Side-chain replacements in a minibinder against SecB

The target, the protein-export protein SecB from Betaproteobacteria: MKEQQQRFFNIEKIYVKDLSLEISNAPLVFLDSEAPKIDLQMQINDKYINEGMYEVVLTATVTAKTKDKTIFLVEVLQAGIFQIRNIEEVEMATILNIACPNVIFPYMRETISDIVTRAGFPPVILSPVNFEALYNESKQQATTNGSGQVISGPKQ

The starting binder, an 87-residue miniprotein: HPPSFSFTLDEFLDLERLIRDEDYEDAYEALQRLLRKAQKAADQNDNHDNYQYFQYFRAALDMISDILESKKQKKKKKKKKKKKKKQ

A model of the two together, with the target as the first chain:
């Protein structure tokens, strides 16, 4: 019986863990044609569950503002459960902080576009994020904290 | 237990690298092939793993399509601006 210690990766589930929408100045906001400025903030957190399973959560906070007021605020926690086995610790950190967020991000783009459209506004389409760059930056700043990254919104 | 879909960690990381390096046309072609493979696997064996990969490749392909369409629109606007300047 030959047992292989093969590197294993599986996407077990992608889901919306939490979702909130606020339109603080409805209905008057819909009568104003001023184009809002869109602000995005993102955060990555990962958590070991059991049996080689990890939850990775990508949190996006989208705020639309004019100069005087907030038009809407959306927060999405898009999560994935990943099974990852027989991977060295250094490579595991790369997978959890770069590859897994890259899996989740297309789903989060869709969730944000959908909820903003359902709210009665034109869709917000997120630009791609370089998670490798963000991870390397956070690694230089906060190697002692342990879990989670705080990420400013992507710069174009 | 896992399907013989043959999407390994190395294959996953290769796809992620194409997107990270902004090789979007190569990523688009790779995602189209992977999506067809995942759909075929899901049709043959209706398990959650095969369907989950189909959904991932679809969501990723939709994102890449939007990026490529956005680049086309940018190119058209540059052409239009050039025409106006010549007048």
């Amino acid at each position: 019986m030959k047992e292989q210690q093969q590197r294993f990766f599986n996407i077990e589930k992608i889901y919306v863990k939490d979702l909130s929408l606020e339109i603080s100045n409805a209905p008057l906001v819909f009568l104003d044609s001023e184009a809002p400025k869109i602000d995005l903030q993102m955060q990555i957190n990962d958590k070991y569950i059991n049996e080689g399973m990890y939850e990775v959560v990508l949190t996006a906070t989208v705020t639309a503002k004019t100069k005087d007021k907030t038009i809407f605020l959306v927060e999405v926690l898009q999560a994935g459960i990943f099974q990852i086995r027989n991977i060295e610790e250094v490579e595991m950190a790369t997978i959890l902080n770069i590859a897994c967020p890259n899996v989740i991000f297309p789903y989060m783009r869709e969730t944000i576009s959908d909820i903003v459209t359902r709210a009665g506004f034109p869709p917000v389409i997120l630009s791609p994020v370089n998670f490798e760059a963000l991870y390397n930056e956070s690694k230089q700043q906060a190697t002692t904290n342990g879990s989670g990254q705080v990420i400013s919104g992507p710069k174009q | 237990h896992p399907p013989s879909f043959s999407f390994t960690l190395d294959e996953f990381l290769d796809l992620e690298r194409l997107i990270r390096d902004e090789d979007y046309e190569d990523a688009y072609e790779a995602l189209q092939r992977l999506l067809r493979k995942a759909q075929k696997a899901a049709d043959q064996n209706d398990n959650h793993d095969n369907y989950q990969y189909f959904q991932y490749f679809r969501a990723a392909l939709d994102m890449i399509s939007d990026i490529l369409e956005s680049k086309k629109q940018k190119k058209k606007k540059k052409k239009k601006k050039k025409k106006k300047k010549k007048q």

The site on SecB combined a strand, Phe9 to Ile14, with a helical surface running from Glu91 to Glu110 and nearby loops. The binder approached it mainly with helices 1 and 3. Every structure and binding effect described here was computed rather than measured. Replacements were always in the binder, and each mutant was made from and compared with the parent sequence, meaning the best design up to that point.

1. With Phe12 to Tyr and Leu13 to Val, the predicted interface was far less stable. In helix 1, Phe12 had lain against SecB Phe9, Ala99 and Val103, while Leu13 only grazed the target. The mutant could not be placed reliably. A hydroxyl may be unwelcome in that nonpolar patch, and valine favors helices less than leucine, but the two effects were not separated.

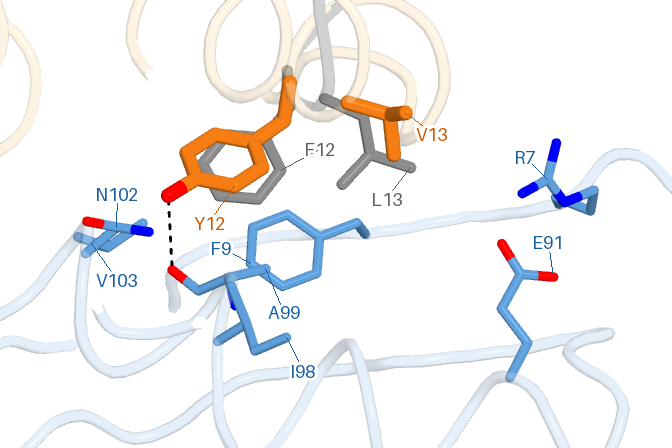
Phe12 to Tyr and Leu13 to Val near SecB Phe9, Ala99 and Val103, with old side chains gray, new ones orange and target residues blue. Throughout, dashed lines are the polar contacts of just the one model drawn; the text follows the consensus of the predictions, so the two can differ.

2. In the mutant combining Gln52 to Trp and Gln55 to Tyr, predicted recognition was much poorer. In helix 3, Gln52 had hydrogen-bonded to the backbone of SecB Ile14. Tryptophan spread along the target strand from Ile11 to Ile14 and bonded to the Glu12 backbone instead, while Tyr55 settled against SecB Tyr107. These broader contacts did not explain the loss.

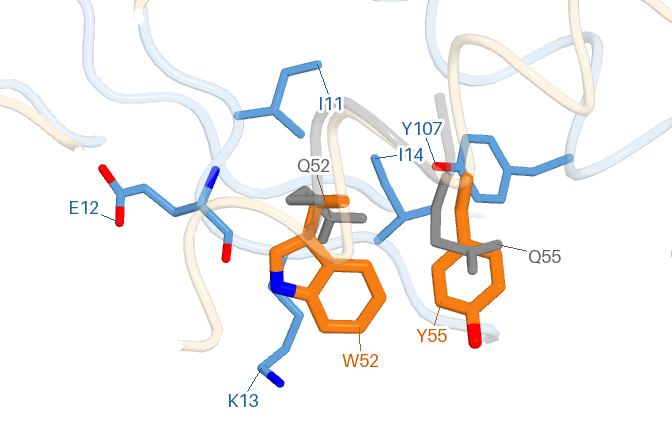
Gln52 to Trp and Gln55 to Tyr beside SecB Ile11 to Ile14 and Tyr107.

3. Met63 to Asp probably made binding far looser. This helix 3 methionine had rested on SecB Phe105, Pro106 and Arg109, and without it no dependable pose emerged. Even with an arginine nearby, a short carboxylate presumably could not substitute for a long, flexible nonpolar chain.

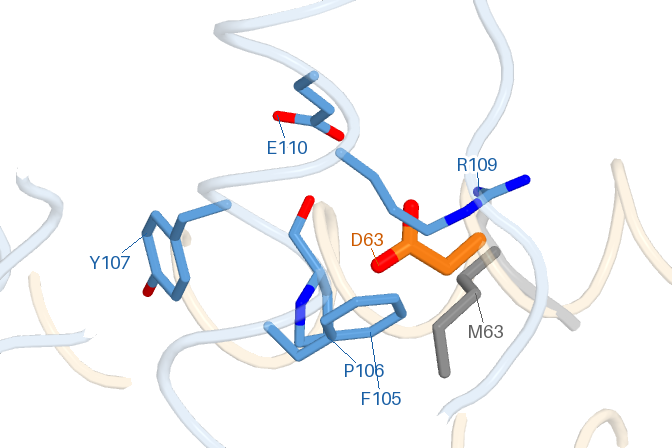
Met63 to Asp, superposed on the parent pose, with SecB Phe105, Pro106 and Arg109.

4. Phe12 to Arg was predicted to impair binding severely, and the binder's position became uncertain. Here position 12 changed alone. The likely cost was exchanging an aromatic ring for a charged group against the hydrophobic surface of SecB Phe9, Ala99 and Val103.

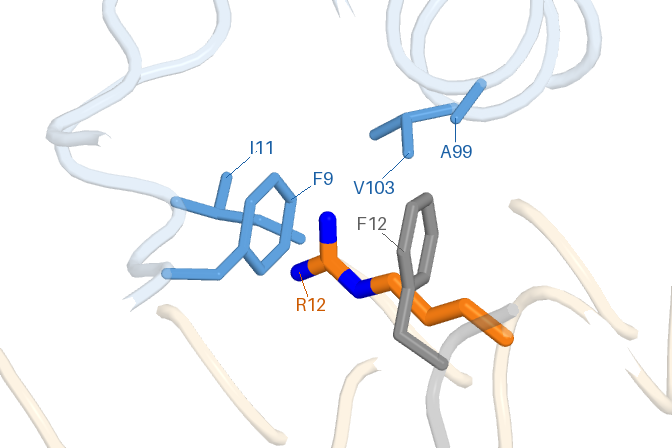
Phe12 to Arg, superposed on the parent pose, with SecB Phe9, Ala99 and Val103.

5. The computed affinity of the Leu9 to Gln mutant came out far behind the parent's. From helix 1, leucine had nestled among SecB Arg7, Phe9, Ile87 and Ile95. Glutamine gave no convincing complex, probably because its amide would shed water without finding good partners in so greasy a spot.

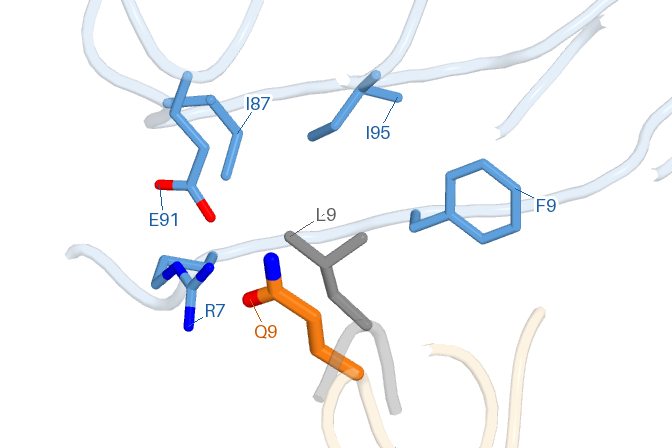
Leu9 to Gln, superposed on the parent pose, with SecB Phe9, Ile87 and Ile95.

6. The mutant with Tyr56 to Gln and Arg58 to Leu was modelled as a much weaker binder. In helix 3, Tyr56 had linked the target's strand and helix by touching Ile11, Val103 and Tyr107, and Arg58 had formed a salt bridge with SecB Glu110. The ring and the charge went together, and no trustworthy pose remained to show which mattered more.

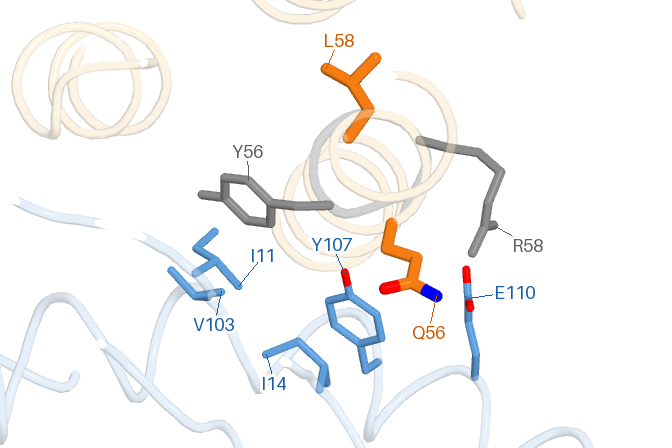
Tyr56 to Gln and Arg58 to Leu, superposed on the parent pose, with SecB Ile11, Tyr107 and Glu110.

7. After Tyr53 to Ile and Ala60 to Val, both in helix 3, the interface was expected to be far less stable. Tyr53 had hydrogen-bonded to SecB Asn10 and the Ile11 backbone, whereas isoleucine scarcely reached Asn10. Val60 gained packing against SecB Pro106, but the binder's Arg58 lost its salt bridge. The missing tyrosine bonds were a plausible, though untested, cause.

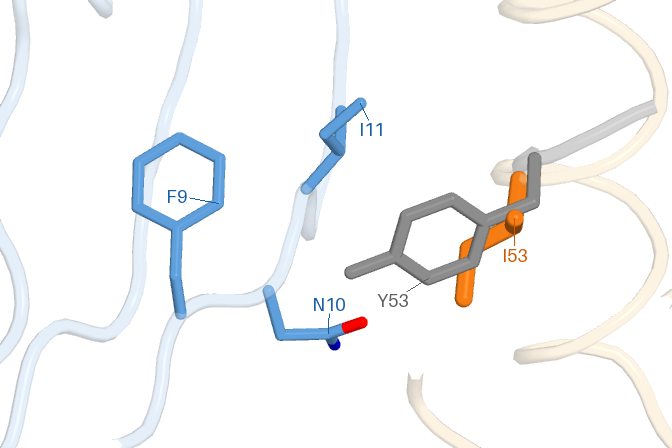
Tyr53 to Ile beside SecB Phe9, Asn10 and Ile11.

8. With Tyr53 to His and Tyr56 to Asn, predicted recognition fell sharply, and the binder found no settled placement. Both new side chains could form hydrogen bonds, but they probably lacked the reach and nonpolar area with which the tyrosines had covered SecB Ile11 and its neighbors.

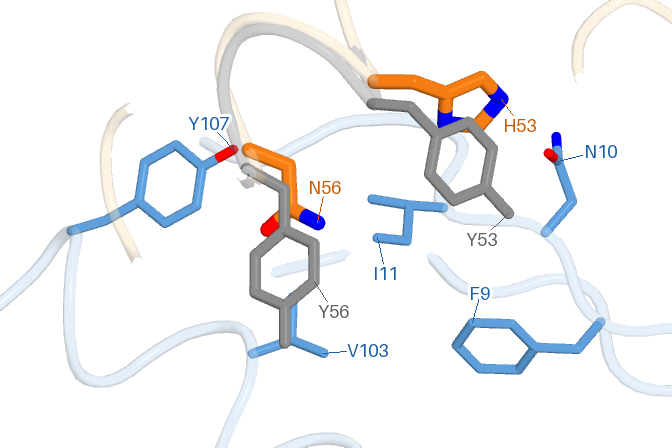
Tyr53 to His and Tyr56 to Asn, superposed on the parent pose, with SecB Asn10, Ile11 and Tyr107.

9. Ala59 to His left predicted binding about level with the parent's. Histidine kept this helix 3 position's contacts with SecB Pro106 and Tyr107 and added a hydrogen bond to Glu110. However, the binder's Arg58 lost its bridge to that same glutamate, so gain and loss may have cancelled. The parent was retained.

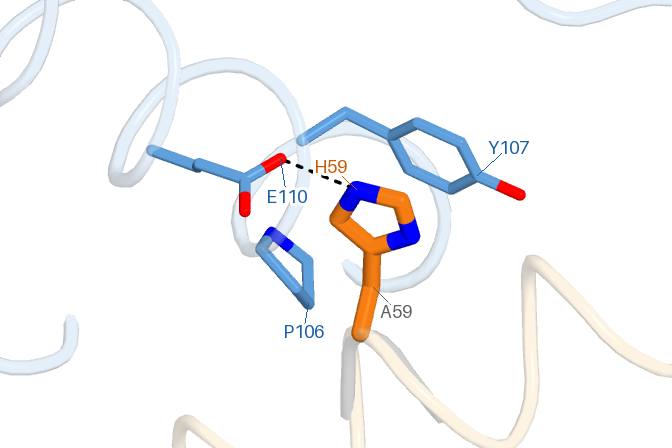
Ala59 to His beside SecB Pro106, Tyr107 and Glu110.

10. Ala59 to Asp probably impaired binding greatly. Aspartate still touched SecB Pro106 but no longer Tyr107, and the binder's Gln52 and Tyr56 came away from SecB Ile11. Since the larger histidine had been tolerated, the likely trouble was negative charge close to the target's Glu110.

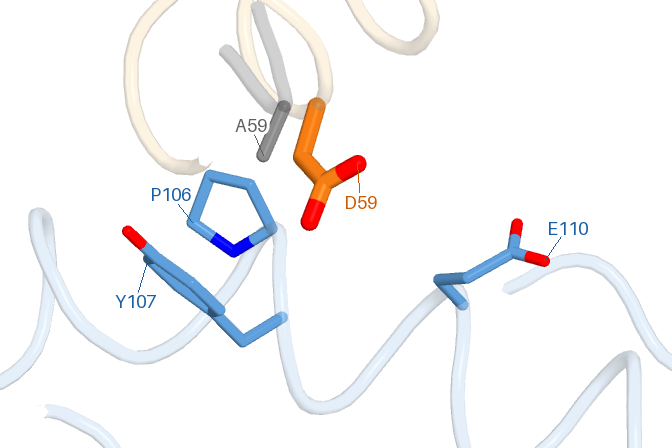
Ala59 to Asp beside SecB Pro106, Tyr107 and Glu110.

11. The predicted affinity of the Asp49 to His mutant came out ahead. In helix 3, aspartate had hydrogen-bonded to SecB Asn10 but sat near the like charge of Glu12. Histidine merely brushed Asn10, suggesting that relief from repulsion was worth more than the hydrogen bond. This mutant became the parent sequence.

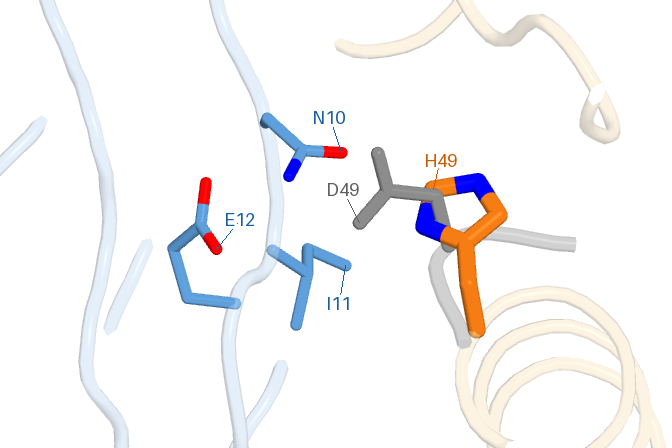
Asp49 to His beside SecB Asn10, Ile11 and Glu12.

12. Tyr53 to Phe with Tyr56 to Arg gave a far weaker binder in the prediction, with no reliable pose. Phenylalanine kept the ring but lacked the hydroxyl for bonding to the target strand, while arginine brought charge toward SecB Ile11 and Val103. Either could have been responsible.

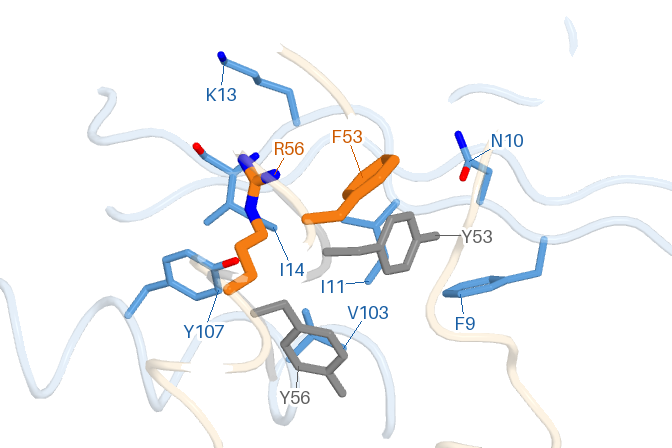
Tyr53 to Phe and Tyr56 to Arg, superposed on the parent pose, with SecB Asn10, Ile11 and Val103.

13. After Lys79 to Ala, the modelled interface was about as stable as before. Neither side chain, in the lysine-rich end of helix 3, made lasting contact with SecB. The replacement was not kept.

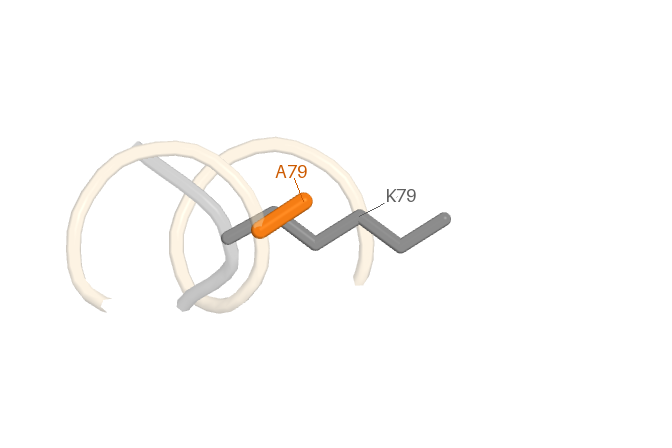
Lys79 to Ala, with no target residue near enough to draw.

14. In the mutant carrying Ala59 to Val and Ile67 to Thr, predicted recognition improved. In the current parent, Ala59 packed only against SecB Pro106, whereas valine also reached Tyr107. Thr67, farther along helix 3, preserved the contact with SecB Pro128. Helix 1 contacts shifted too, with Phe12 meeting SecB Ile11 in place of Ala99 and Glu16 losing its hydrogen bond to SecB Asn102. A snugger nonpolar fit at 59 may have helped, but neither replacement was tested alone. Both entered the parent sequence.

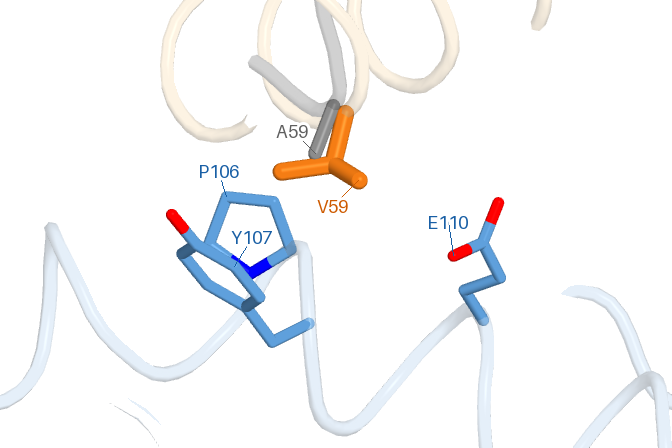
Ala59 to Val beside SecB Pro106, Tyr107 and Glu110.

15. Arg20 to Ala with Ala60 to Leu was probably indistinguishable from the parent in binding. Helix 1 gave up the arginine's salt bridge to SecB Glu132 and its contact with Asn130, while Leu60 leaned on SecB Pro106. Either the bridge contributed little or the new packing compensated. The parent stayed unchanged.

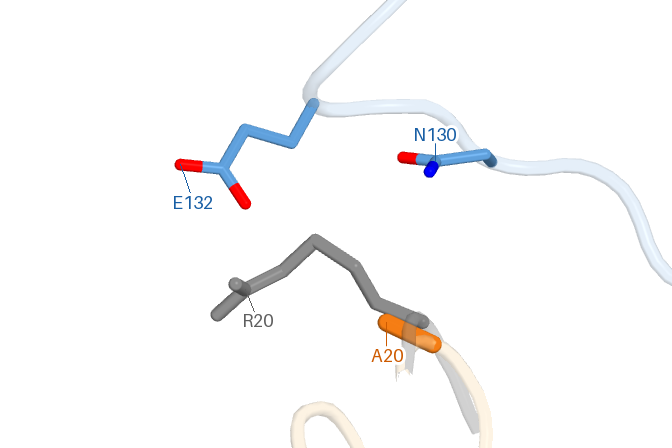
Arg20 to Ala near SecB Asn130 and Glu132.

16. Glu16 to Gln with His49 to Tyr was predicted to impair binding. Gln16 traded contact with SecB Ile98 for Ala99, bonding to its backbone. Tyr49 lay along the target strand and hydrogen-bonded to Glu12. Despite these gains, the binder's Phe12 left SecB Ile11 and Gln52 lost the hydrogen bond it had by then formed with SecB Tyr107, so the new contacts may have displaced better ones.

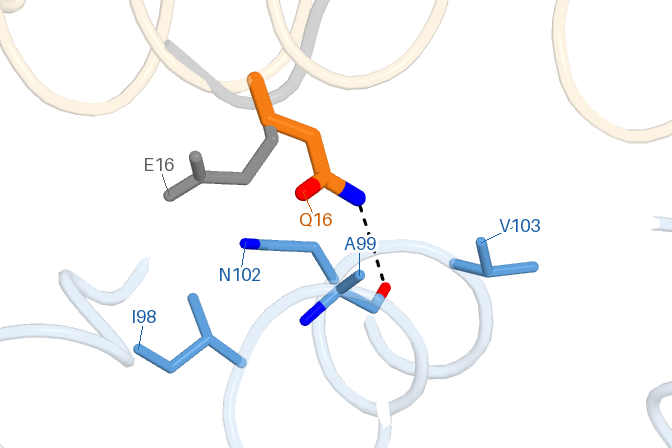
Glu16 to Gln beside SecB Ile98, Ala99 and Asn102.

17. The computed affinity with Tyr24 to Met and Gln52 to Val came out behind. Tyr24, in helix 2, had rested on SecB Pro128, where methionine made no persistent contact. Val52 still touched SecB Ile11, but the hydrogen bond to Tyr107 was gone. Either loss could account for the decline.

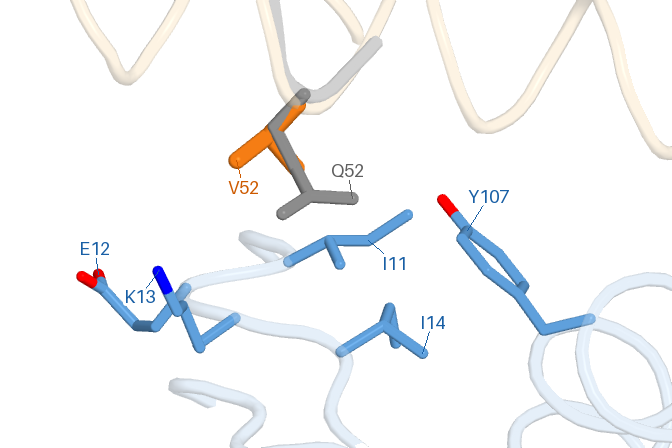
Gln52 to Val beside SecB Ile11 and Tyr107.

18. The Asp62 to Arg mutant was predicted to be an equivalent binder. In helix 3, a like-charge approach to SecB Glu110 became a salt bridge, but the binder's Arg58 lost its own bridge to that residue. The glutamate seemingly just changed partners, and the replacement was not carried forward.

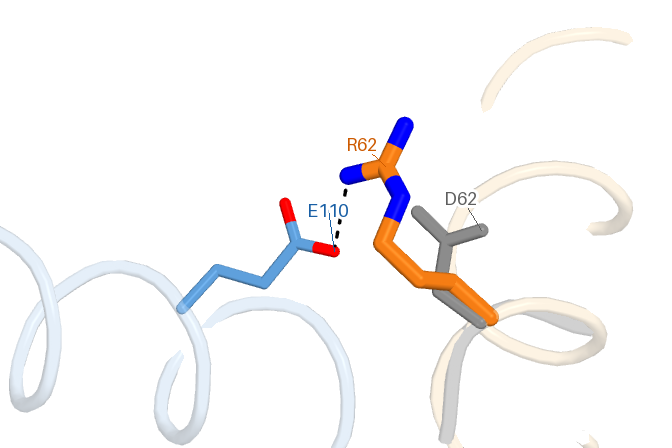
Asp62 to Arg beside SecB Glu110.

The best design carried Asp49 to His, Ala59 to Val and Ile67 to Thr. It had a confidently modelled interface and was predicted to bind far better than the starting design.

Its sequence: HPPSFSFTLDEFLDLERLIRDEDYEDAYEALQRLLRKAQKAADQNDNHHNYQYFQYFRVALDMISDTLESKKQKKKKKKKKKKKKKQ

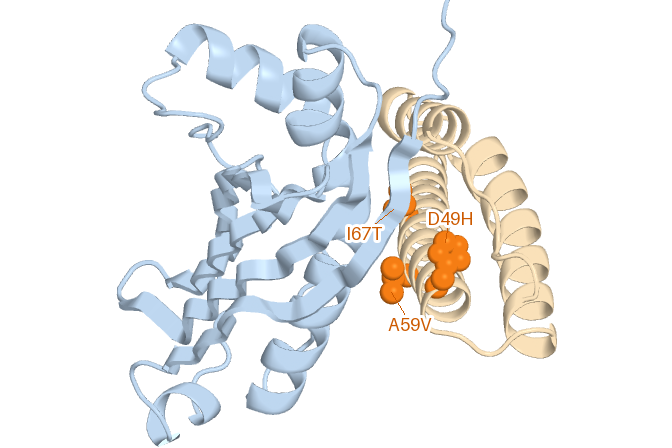
The final complex, with SecB pale blue, the binder pale orange and side chains that differ from the start as orange spheres.

The predictions favored a hydrophobic core of binder residues: Leu9 against SecB Phe9 and Ile95, Phe12 against SecB Phe9, Ile11 and Val103, and Met63 against SecB Phe105 and Pro106. The polar or charged replacements tried there were all strongly disfavored. They also favored keeping Tyr53 for bonding to the target strand, Tyr56 for spanning SecB Ile11 and Tyr107, and polar Gln52 beside them, although these were only changed in pairs.

Around that core, the models preferred histidine at binder position 49 and a compact valine at 59, accompanied by threonine at 67. Aspartate was best avoided at 49 and 59, near SecB Glu12 and Glu110. Salt bridges from the binder's Asp10, Arg20, Arg58 and Asp66 lined the final interface, but a new polar link to SecB Glu110 brought no predicted gain when it displaced the existing one, and extra contacts alone were no assurance of tighter predicted binding.